A nanobody against a DUF6966 domain from Rhodopirellula sallentina

The surface this nanobody covers on the DUF6966 domain-containing protein of Rhodopirellula sallentina is made mostly of loops, where aspartates lie among aromatic and aliphatic side chains. A neighbouring helix contributes a tryptophan.

Target sequence: MNPEHRAAQLQTLIERLRRLVPILTADADCVWARHFANCLHRAETFADGFTQDDLNGLSSSVMSVYGGMGSFNDYVAYGAGGRPVDGFAGLCGDVYDAALNLRVIEAQP

Starting nanobody: QVQLQESGGGLVQAGGSLRLSCAASGNISRFHGLGWYRQAPGKERELVAGITRYGRTKYADSVKGRFTISRDNAKNTVYLQMNSLKPEDTAVYYCAVSDRNGGWLEEFMDYWGQGTQVTVSS

Co-folded model of the target and the binder:
């Protein structure tokens, strides 16, 4: 049992979502902003305690919009003047990876 | 309310080219996403190509290098140039546009054309 390790993994996801959500929210027409804001809020409610089922559910919610062509994978954030936000694709991947790291499909040592 | 009218479909031999046009009844510069979709008999409709209001494009793997999406805001028209056509490209092609910025998922496309048939003979 690694409660400190799980808490660190959760905090990593929270940090990534805290970077992602403002970028999405700045786009008033973004369909993904509310989803990730809800994920962030849910993650923050776990700061004082969680079960592995809580973490698995959070992971599933975050990852649920990462699909094939046309999904969140194809969303591009634009800043002022229509330029893509630097590092956005990397941040989206970091959020996915942080969510994946919370999952336990089988028992861990 | 925006209406979209596709044109330029038809019958073409494999290896040939077609250019599809999608004329909009209103100003297309407002839309975050514009796209071409296709539906072959017995298959689900799929995104073929998308273009954002800022000119970034995305293509299905099956059409990369052969198809080009473009837009002309002054003419309120979106185009799909289709080169090196294959029998597998046979489908009804639809254009769609969205006021929302959510990629090109069909559920987020707000306005659809009626479709134009493309048939590629072997």
């Amino acid at each position: 049992m690694n409660p400190e390790h799980r808490a660190a993994q959760l905090q990593t996801l929270i940090e990534r979502l805290r970077r992602l959500v403002p970028i999405l929210t700045a786009d008033a027409d973004c369909v993904w902003a509310r989803h990730f804001a809800n994920c962030l809020h849910r993650a923050e409610t776990f700061a004082d305690g969680f079960t592995q089922d809580d973490l698995n559910g959070l992971s599933s919610s975050v990852m649920s919009v990462y699909g094939g062509m046309g999904s969140f994978n194809d969303y591009v954030a634009y800043g002022a003047g229509g330029r893509p936000v630097d590092g956005f694709a990397g941040l989206c991947g970091d959020v996915y990876d942080a969510a994946l790291n919370l999952r336990v499909i089988e028992a861990q040592p | 309310q925006v209406q979209l009218q596709e044109s330029g479909g038809g019958l073409v031999q494999a290896g040939g080219s077609l250019r599809l046009s999608c004329a909009a009844s209103g100003n297309i510069s407002r839309f975050h996403g514009l796209g071409w979709y296709r539906q072959a008999p017995g298959k689900e409709r799929e995104l073929v190509a998308g273009i954002t209001r800022y000119g970034r494009t995305k293509y299905a793997d099956s059409v990369k290098g052969r198809f080009t999406i473009s837009r002309d805001n002054a003419k309120n028209t979106v185009y799909l140039q289709m080169n090196s056509l294959k029998p597998e490209d046979t489908a009804v092609y639809y254009c769609a546009v969205s006021d929302r910025n959510g990629g090109w998922l069909e559920e987020f496309m707000d306005y659809w054309g009626q479709g134009t048939q493309v048939t590629v003979s072997s």

All structures and outcomes here come from computational prediction, not from measurement. Residues are numbered sequentially along each chain, without an antibody numbering scheme. Each variant is compared with its parent, the best design so far. The starting nanobody cannot be placed reliably on the target, so its contacts are unknown.

The first variant changes the binder's Asn101, in CDR3, to Asp, adding a negative charge. The substitution makes predicted binding weaker. Placement remains uncertain, leaving no contacts to explain the loss.

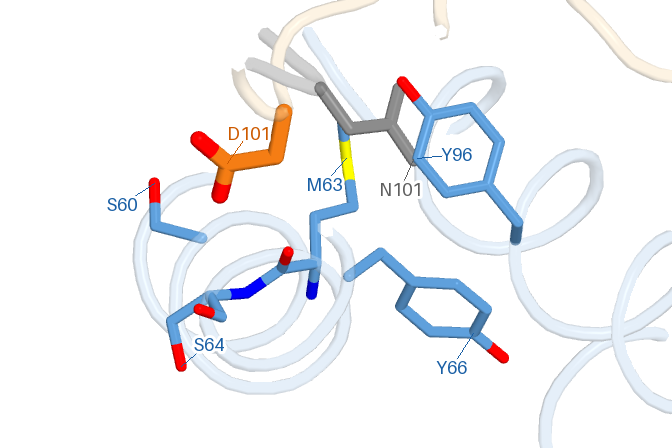
Asn101 to Asp near target Ser60, Met63, Ser64, Tyr66 and Tyr96, with the old binder laid onto the new pose; old side chains are gray, new ones orange and target residues blue. In every panel, a dashed line is a polar contact in that particular model; the description keeps to bonds found in a majority of the models.

With Asn101 to Ser, a smaller neutral residue, binding is expected to decrease relative to the parent. This variant also lacks a dependable pose.

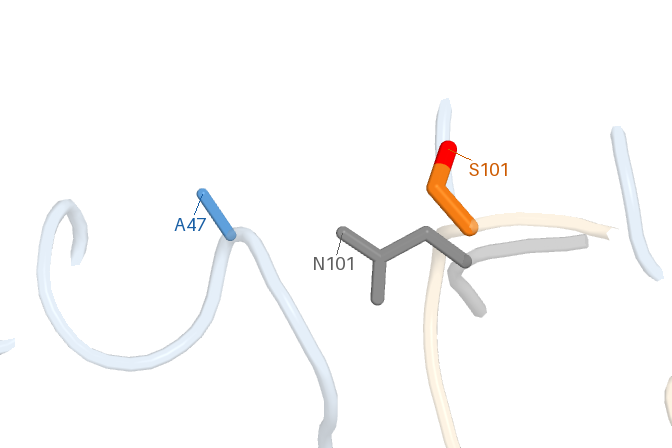
Asn101 to Ser near target Ala47, with the old binder laid onto the new pose.

Further along CDR3, Phe108 to Val trades a ring for a short branched side chain. Carrying it, the binder is predicted to bind worse, and its position stays unresolved.

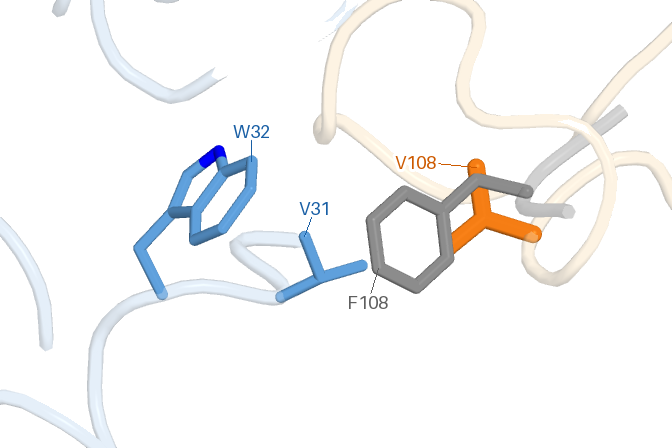
Phe108 to Val beside target Val31 and Trp32.

In CDR2, Tyr54 to Ser keeps a hydroxyl but removes the ring. Predicted affinity is reduced, again with no trustworthy contacts to interpret.

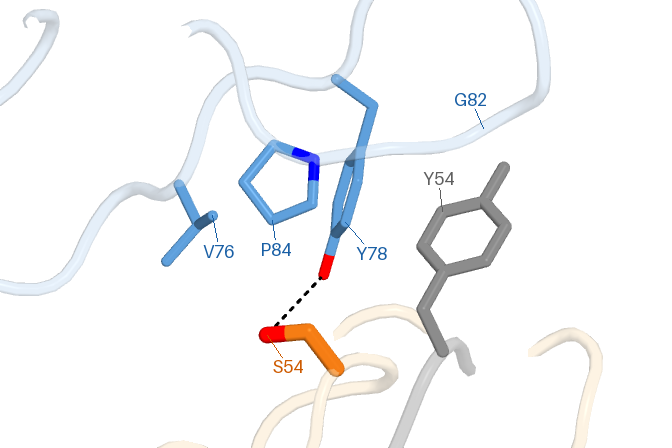
Tyr54 to Ser near target Val76, Tyr78, Gly82 and Pro84.

Phe108 to Leu retains more hydrophobic bulk than valine does. In this variant, the modelled association is weaker than in the parent. No settled pose emerges to show why.

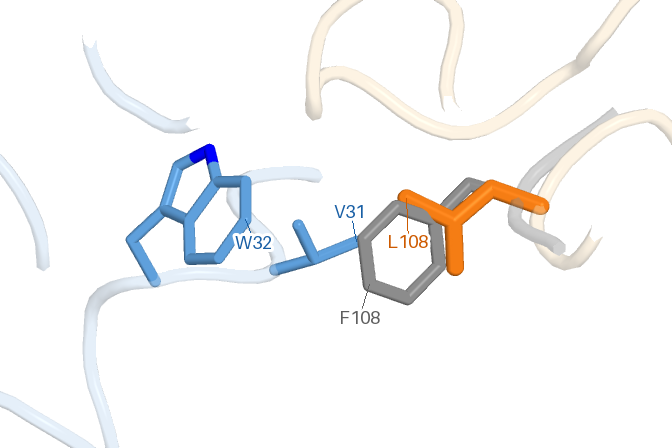
Phe108 to Leu beside target Val31 and Trp32.

Thr52 to Asn puts an amide into CDR2. Introduced into this binder, it is a predicted improvement, and the variant becomes the parent. The complex now has a well-defined arrangement, with Asn52 hydrogen-bonded to target Tyr78. The amide reaches further than threonine's hydroxyl and may help anchor the loop.

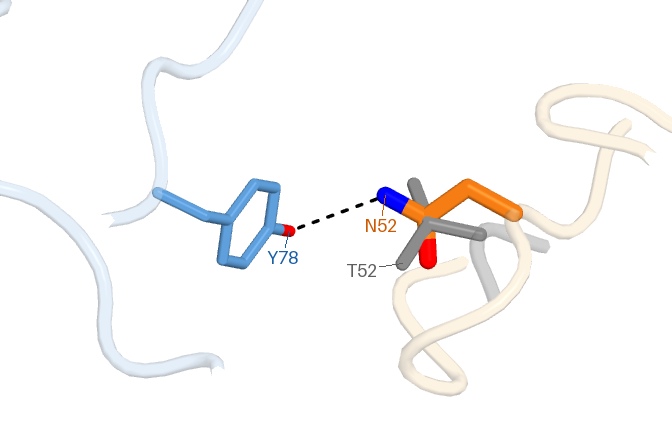
Thr52 to Asn beside target Tyr78.

The next variant combines Asn101 to His with Phe108 to Ile. In the parent, Asn101 hydrogen-bonds to target Asp27, pairs its backbone with those of Asp29 and Val31, and lies against Asp29 and Tyr75. Phe108 rests on target Val31 and Trp32. The pair makes predicted binding much weaker, and the defined pose is lost. Crowding at 101 or loss of the flat ring at 108 could be responsible.

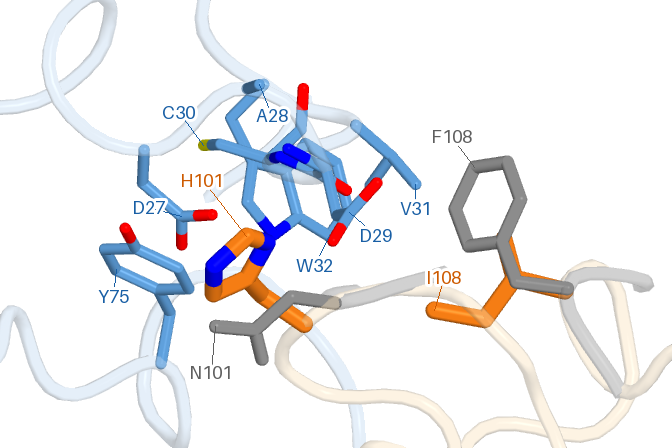
Asn101 to His and Phe108 to Ile, laid onto the parent's pose, with target Asp27 through Trp32 and Tyr75.

Tyr54 to His and Arg56 to Tyr come together in CDR2, where Tyr54 touches target Tyr78 and Gly82, and Arg56 touches Val76. Binding is expected to increase, and both are carried forward. His54 keeps only the Tyr78 contact, Tyr56 still meets Val76, and the binder's Leu105 loses touch with target Trp32. A ring may cover valine better than a flexible, charged arginine does, but neither substitution can be credited alone.

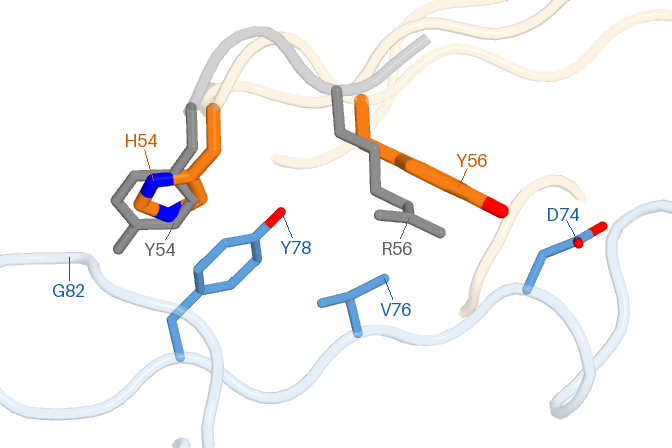
Tyr54 to His and Arg56 to Tyr with target Asp74, Val76, Tyr78 and Gly82.

Another pair is Tyr59 to His in CDR2 and Trp104 to Phe in CDR3. Tyr59 only grazes target Met69, while Trp104 lies against Gly70 and Asp74 and forms a backbone hydrogen bond with Gly70. Carrying both, the binder is predicted to bind better, and this becomes the parent. The new residues repeat the old contacts, and the binder's Lys58 loses a salt bridge to target Asp74, so the contacts do not explain the gain.

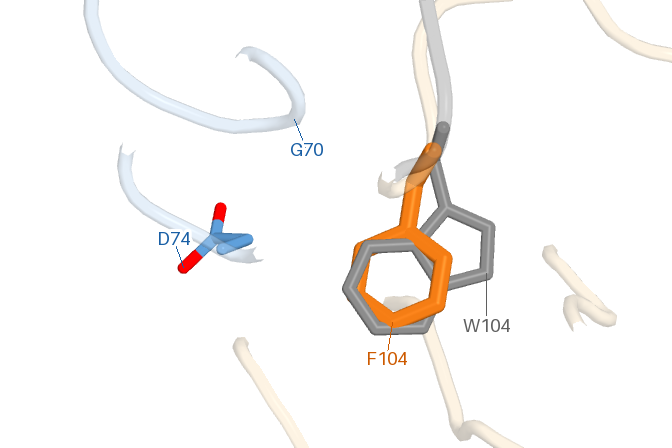
Trp104 to Phe with target Gly70 and Asp74.

Gly102 to Ser adds a side chain where CDR3 lightly brushes target Val31, Trp32 and Gly70. Predicted affinity is reduced, and the parent stays. Ser102 presses against Val31, but the other light contacts disappear. The loop may need glycine's small size or backbone freedom here.

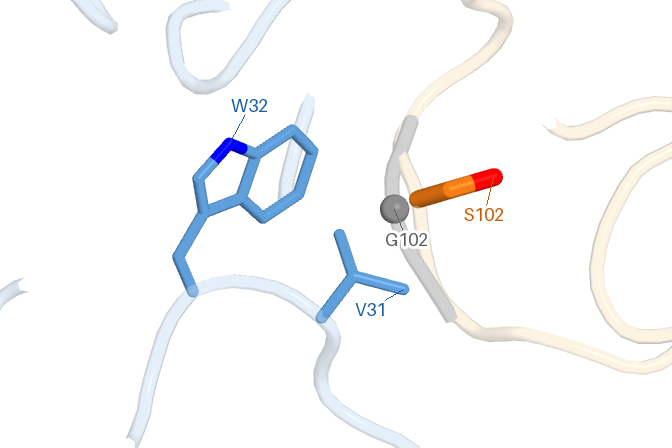
Gly102 to Ser with target Val31 and Trp32.

Lys58 to Tyr replaces a CDR2 side chain that lies along target Met69 and Asp74. In this variant, the computed association is far weaker than in the parent, with no reliable placement. Lysine offers a slender hydrocarbon stretch to the methionine and a positive charge near the aspartate, a combination tyrosine probably cannot replace.

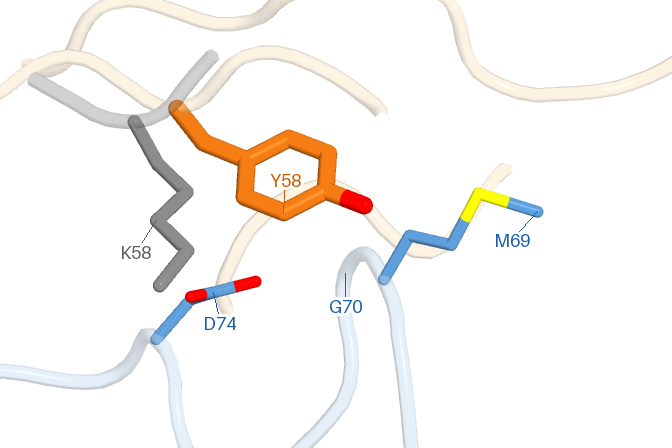
Lys58 to Tyr with target Met69, Gly70 and Asp74.

Asn52 to Arg and Phe108 to Tyr alter the hydrogen-bond partner of target Tyr78 and the ring against target Val31 and Trp32. Together they are a large predicted setback, and the pose becomes uncertain. Arginine may be too long, or the added hydroxyl unwelcome on a nonpolar patch; the two effects cannot be separated.

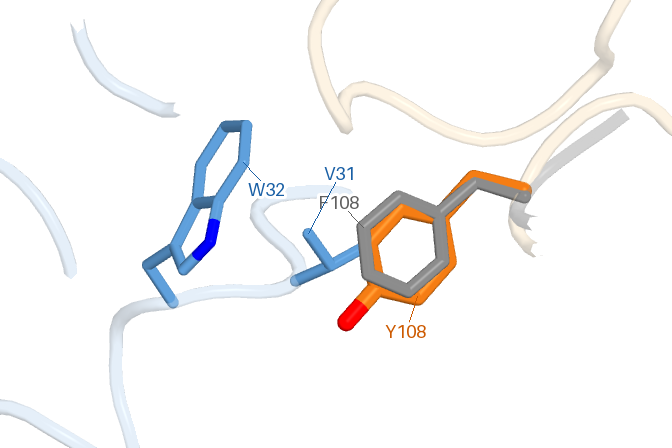
Phe108 to Tyr with target Val31 and Trp32.

Asn101 to Tyr places a large ring at the residue that bonds to target Asp27 and the backbone of Asp29 and Val31. It makes predicted binding much weaker, and the binder no longer docks convincingly. The close approach of the two backbones probably leaves too little room for a ring.

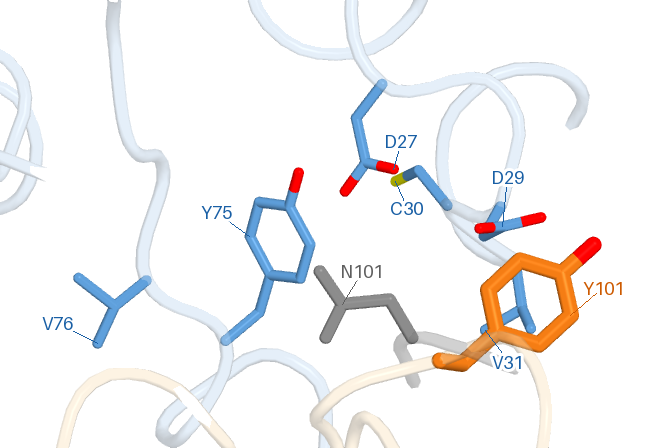
Asn101 to Tyr, laid onto the parent's pose, with target Asp27, Asp29, Cys30, Val31, Tyr75 and Val76.

Phe104 to Ile changes the residue that covers target Gly70 and Asp74 and bonds to the Gly70 backbone. Binding is expected to fall sharply, and no dependable pose remains. Glycine leaves the backbone exposed, a surface that flat rings such as tryptophan and phenylalanine probably fit better than branched isoleucine.

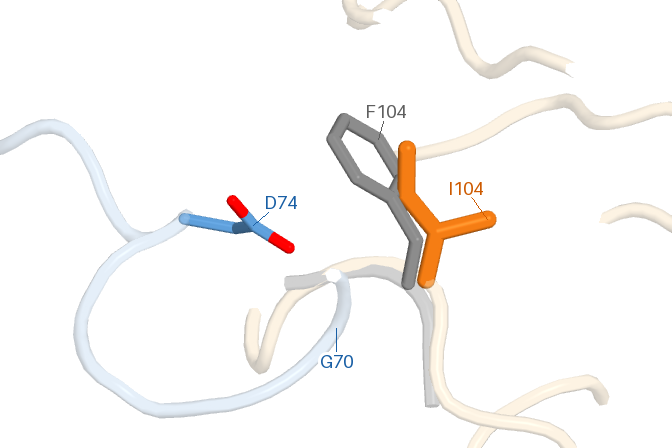
Phe104 to Ile with target Gly70 and Asp74.

Tyr56 to His shortens a residue that, in the current parent, hydrogen-bonds to target Asp74 and rests against Asp74 and Val76. Carrying it, the binder is predicted to bind far worse. His56 makes no lasting target contact, and the binder's Phe104 no longer rests on Gly70, although Lys58 regains its salt bridge to Asp74. Histidine appears too short to span the valine and the aspartate.

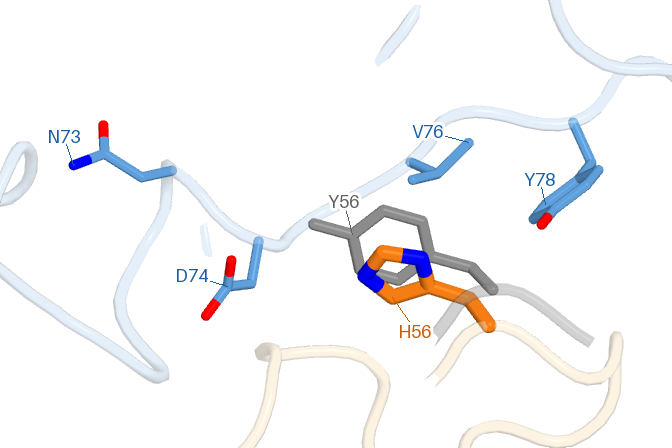
Tyr56 to His with target Asn73, Asp74, Val76 and Tyr78.

Asn101 to Ser returns in the current parent, where the asparagine bonds to target Asp27, Asp29 and Val31 and touches Tyr75. Predicted affinity is improved, and the substitution is kept. Ser101 preserves the hydrogen bonds and the contact with Asp29 but gives up Tyr75, while the backbone of the binder's Gly102 gains a hydrogen bond to target Trp32. The smaller side chain may let the loop settle closer. Since the same substitution fared worse in the starting nanobody, its benefit seems to depend on the changes made in between.

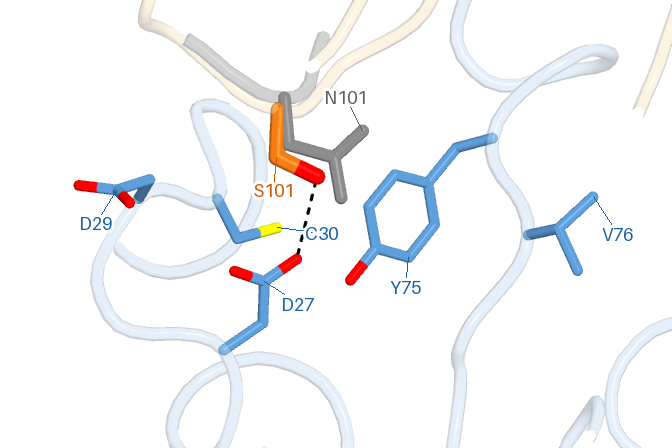
Asn101 to Ser with target Asp27, Asp29, Cys30, Tyr75 and Val76.

Ser101 to Thr is then combined with Phe108 to Asp, altering both the residue bonded to target Asp27, Asp29 and Val31 and the ring against Val31 and Trp32. The modelled association is far weaker than in the parent, and the pose is lost. A carboxylate is a poor match for a nonpolar patch, though the threonine may also contribute.

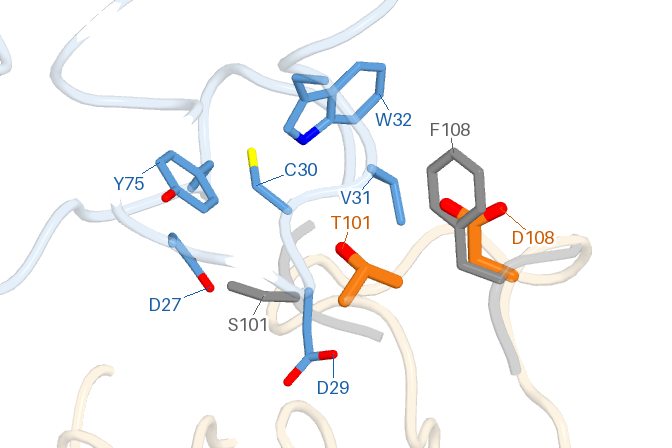
Ser101 to Thr and Phe108 to Asp, laid onto the parent's pose, with target Asp27, Asp29, Cys30, Val31, Trp32 and Tyr75.

Ser101 to Thr alone adds just a methyl group to that hydrogen-bonding residue. It is a large predicted setback. Thr101 keeps the hydrogen bonds, adds others to the backbone of target Asp29 and Cys30, and touches Asp27 and Tyr75, but the bond from binder Gly102 to target Trp32 disappears. The branch may push the loop out of position, at a cost the extra contacts do not repay.

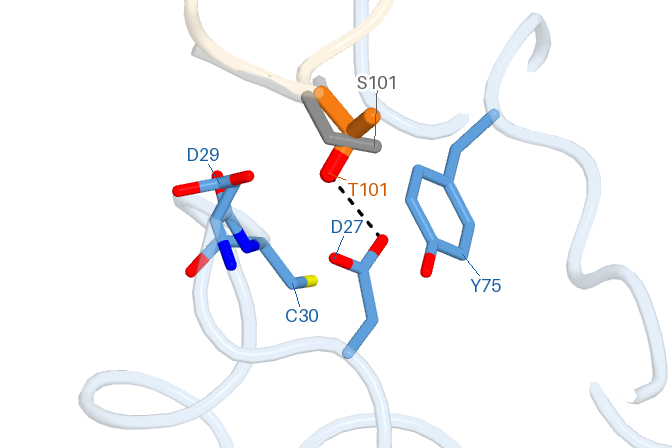
Ser101 to Thr with target Asp27, Asp29, Cys30 and Tyr75.

The best design overall carries Asn52, His54, Tyr56, His59, Ser101 and Phe104. It has a confidently modelled interface and is predicted to bind far better than the starting nanobody.

Final nanobody: QVQLQESGGGLVQAGGSLRLSCAASGNISRFHGLGWYRQAPGKERELVAGINRHGYTKHADSVKGRFTISRDNAKNTVYLQMNSLKPEDTAVYYCAVSDRSGGFLEEFMDYWGQGTQVTVSS

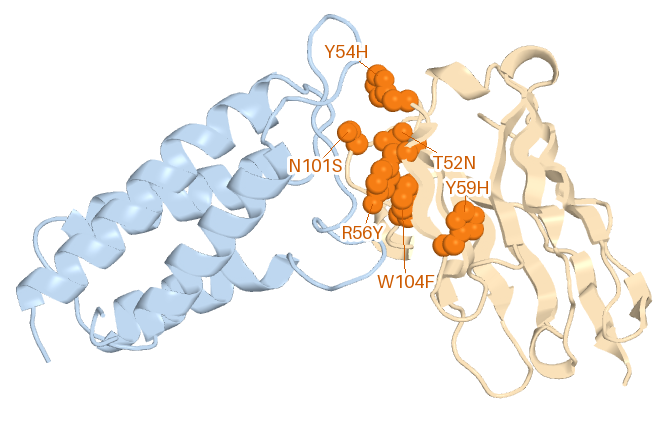
The final complex, with the target pale blue, the binder pale orange and side chains that differ from the start as orange spheres.

The predictions favor a CDR3 that lies close against the target's backbone. Binder position 101 does best with a small, unbranched hydrogen-bond donor for target Asp27, followed by glycine at 102 to approach Trp32. An aromatic ring suits 104, over target Gly70, whose backbone also pairs with binder Leu105. Phenylalanine at 108 covers target Val31 and Trp32, and no variant replacing it improved the prediction.

In CDR2, the predictions favor asparagine at 52 for target Tyr78, with His54 alongside, tyrosine at 56 to span Asp74 and Val76, and lysine at 58 along Met69 and Asp74. The binder's His32 adds a hydrogen bond to target Asp29, its Arg100 touches Val31, and framework Leu47 and Ala60 flank Met69, though none of these was varied. The changes to avoid are rings or branching at 101, serine at 102, isoleucine at 104, the shorter histidine at 56 and tyrosine at 58.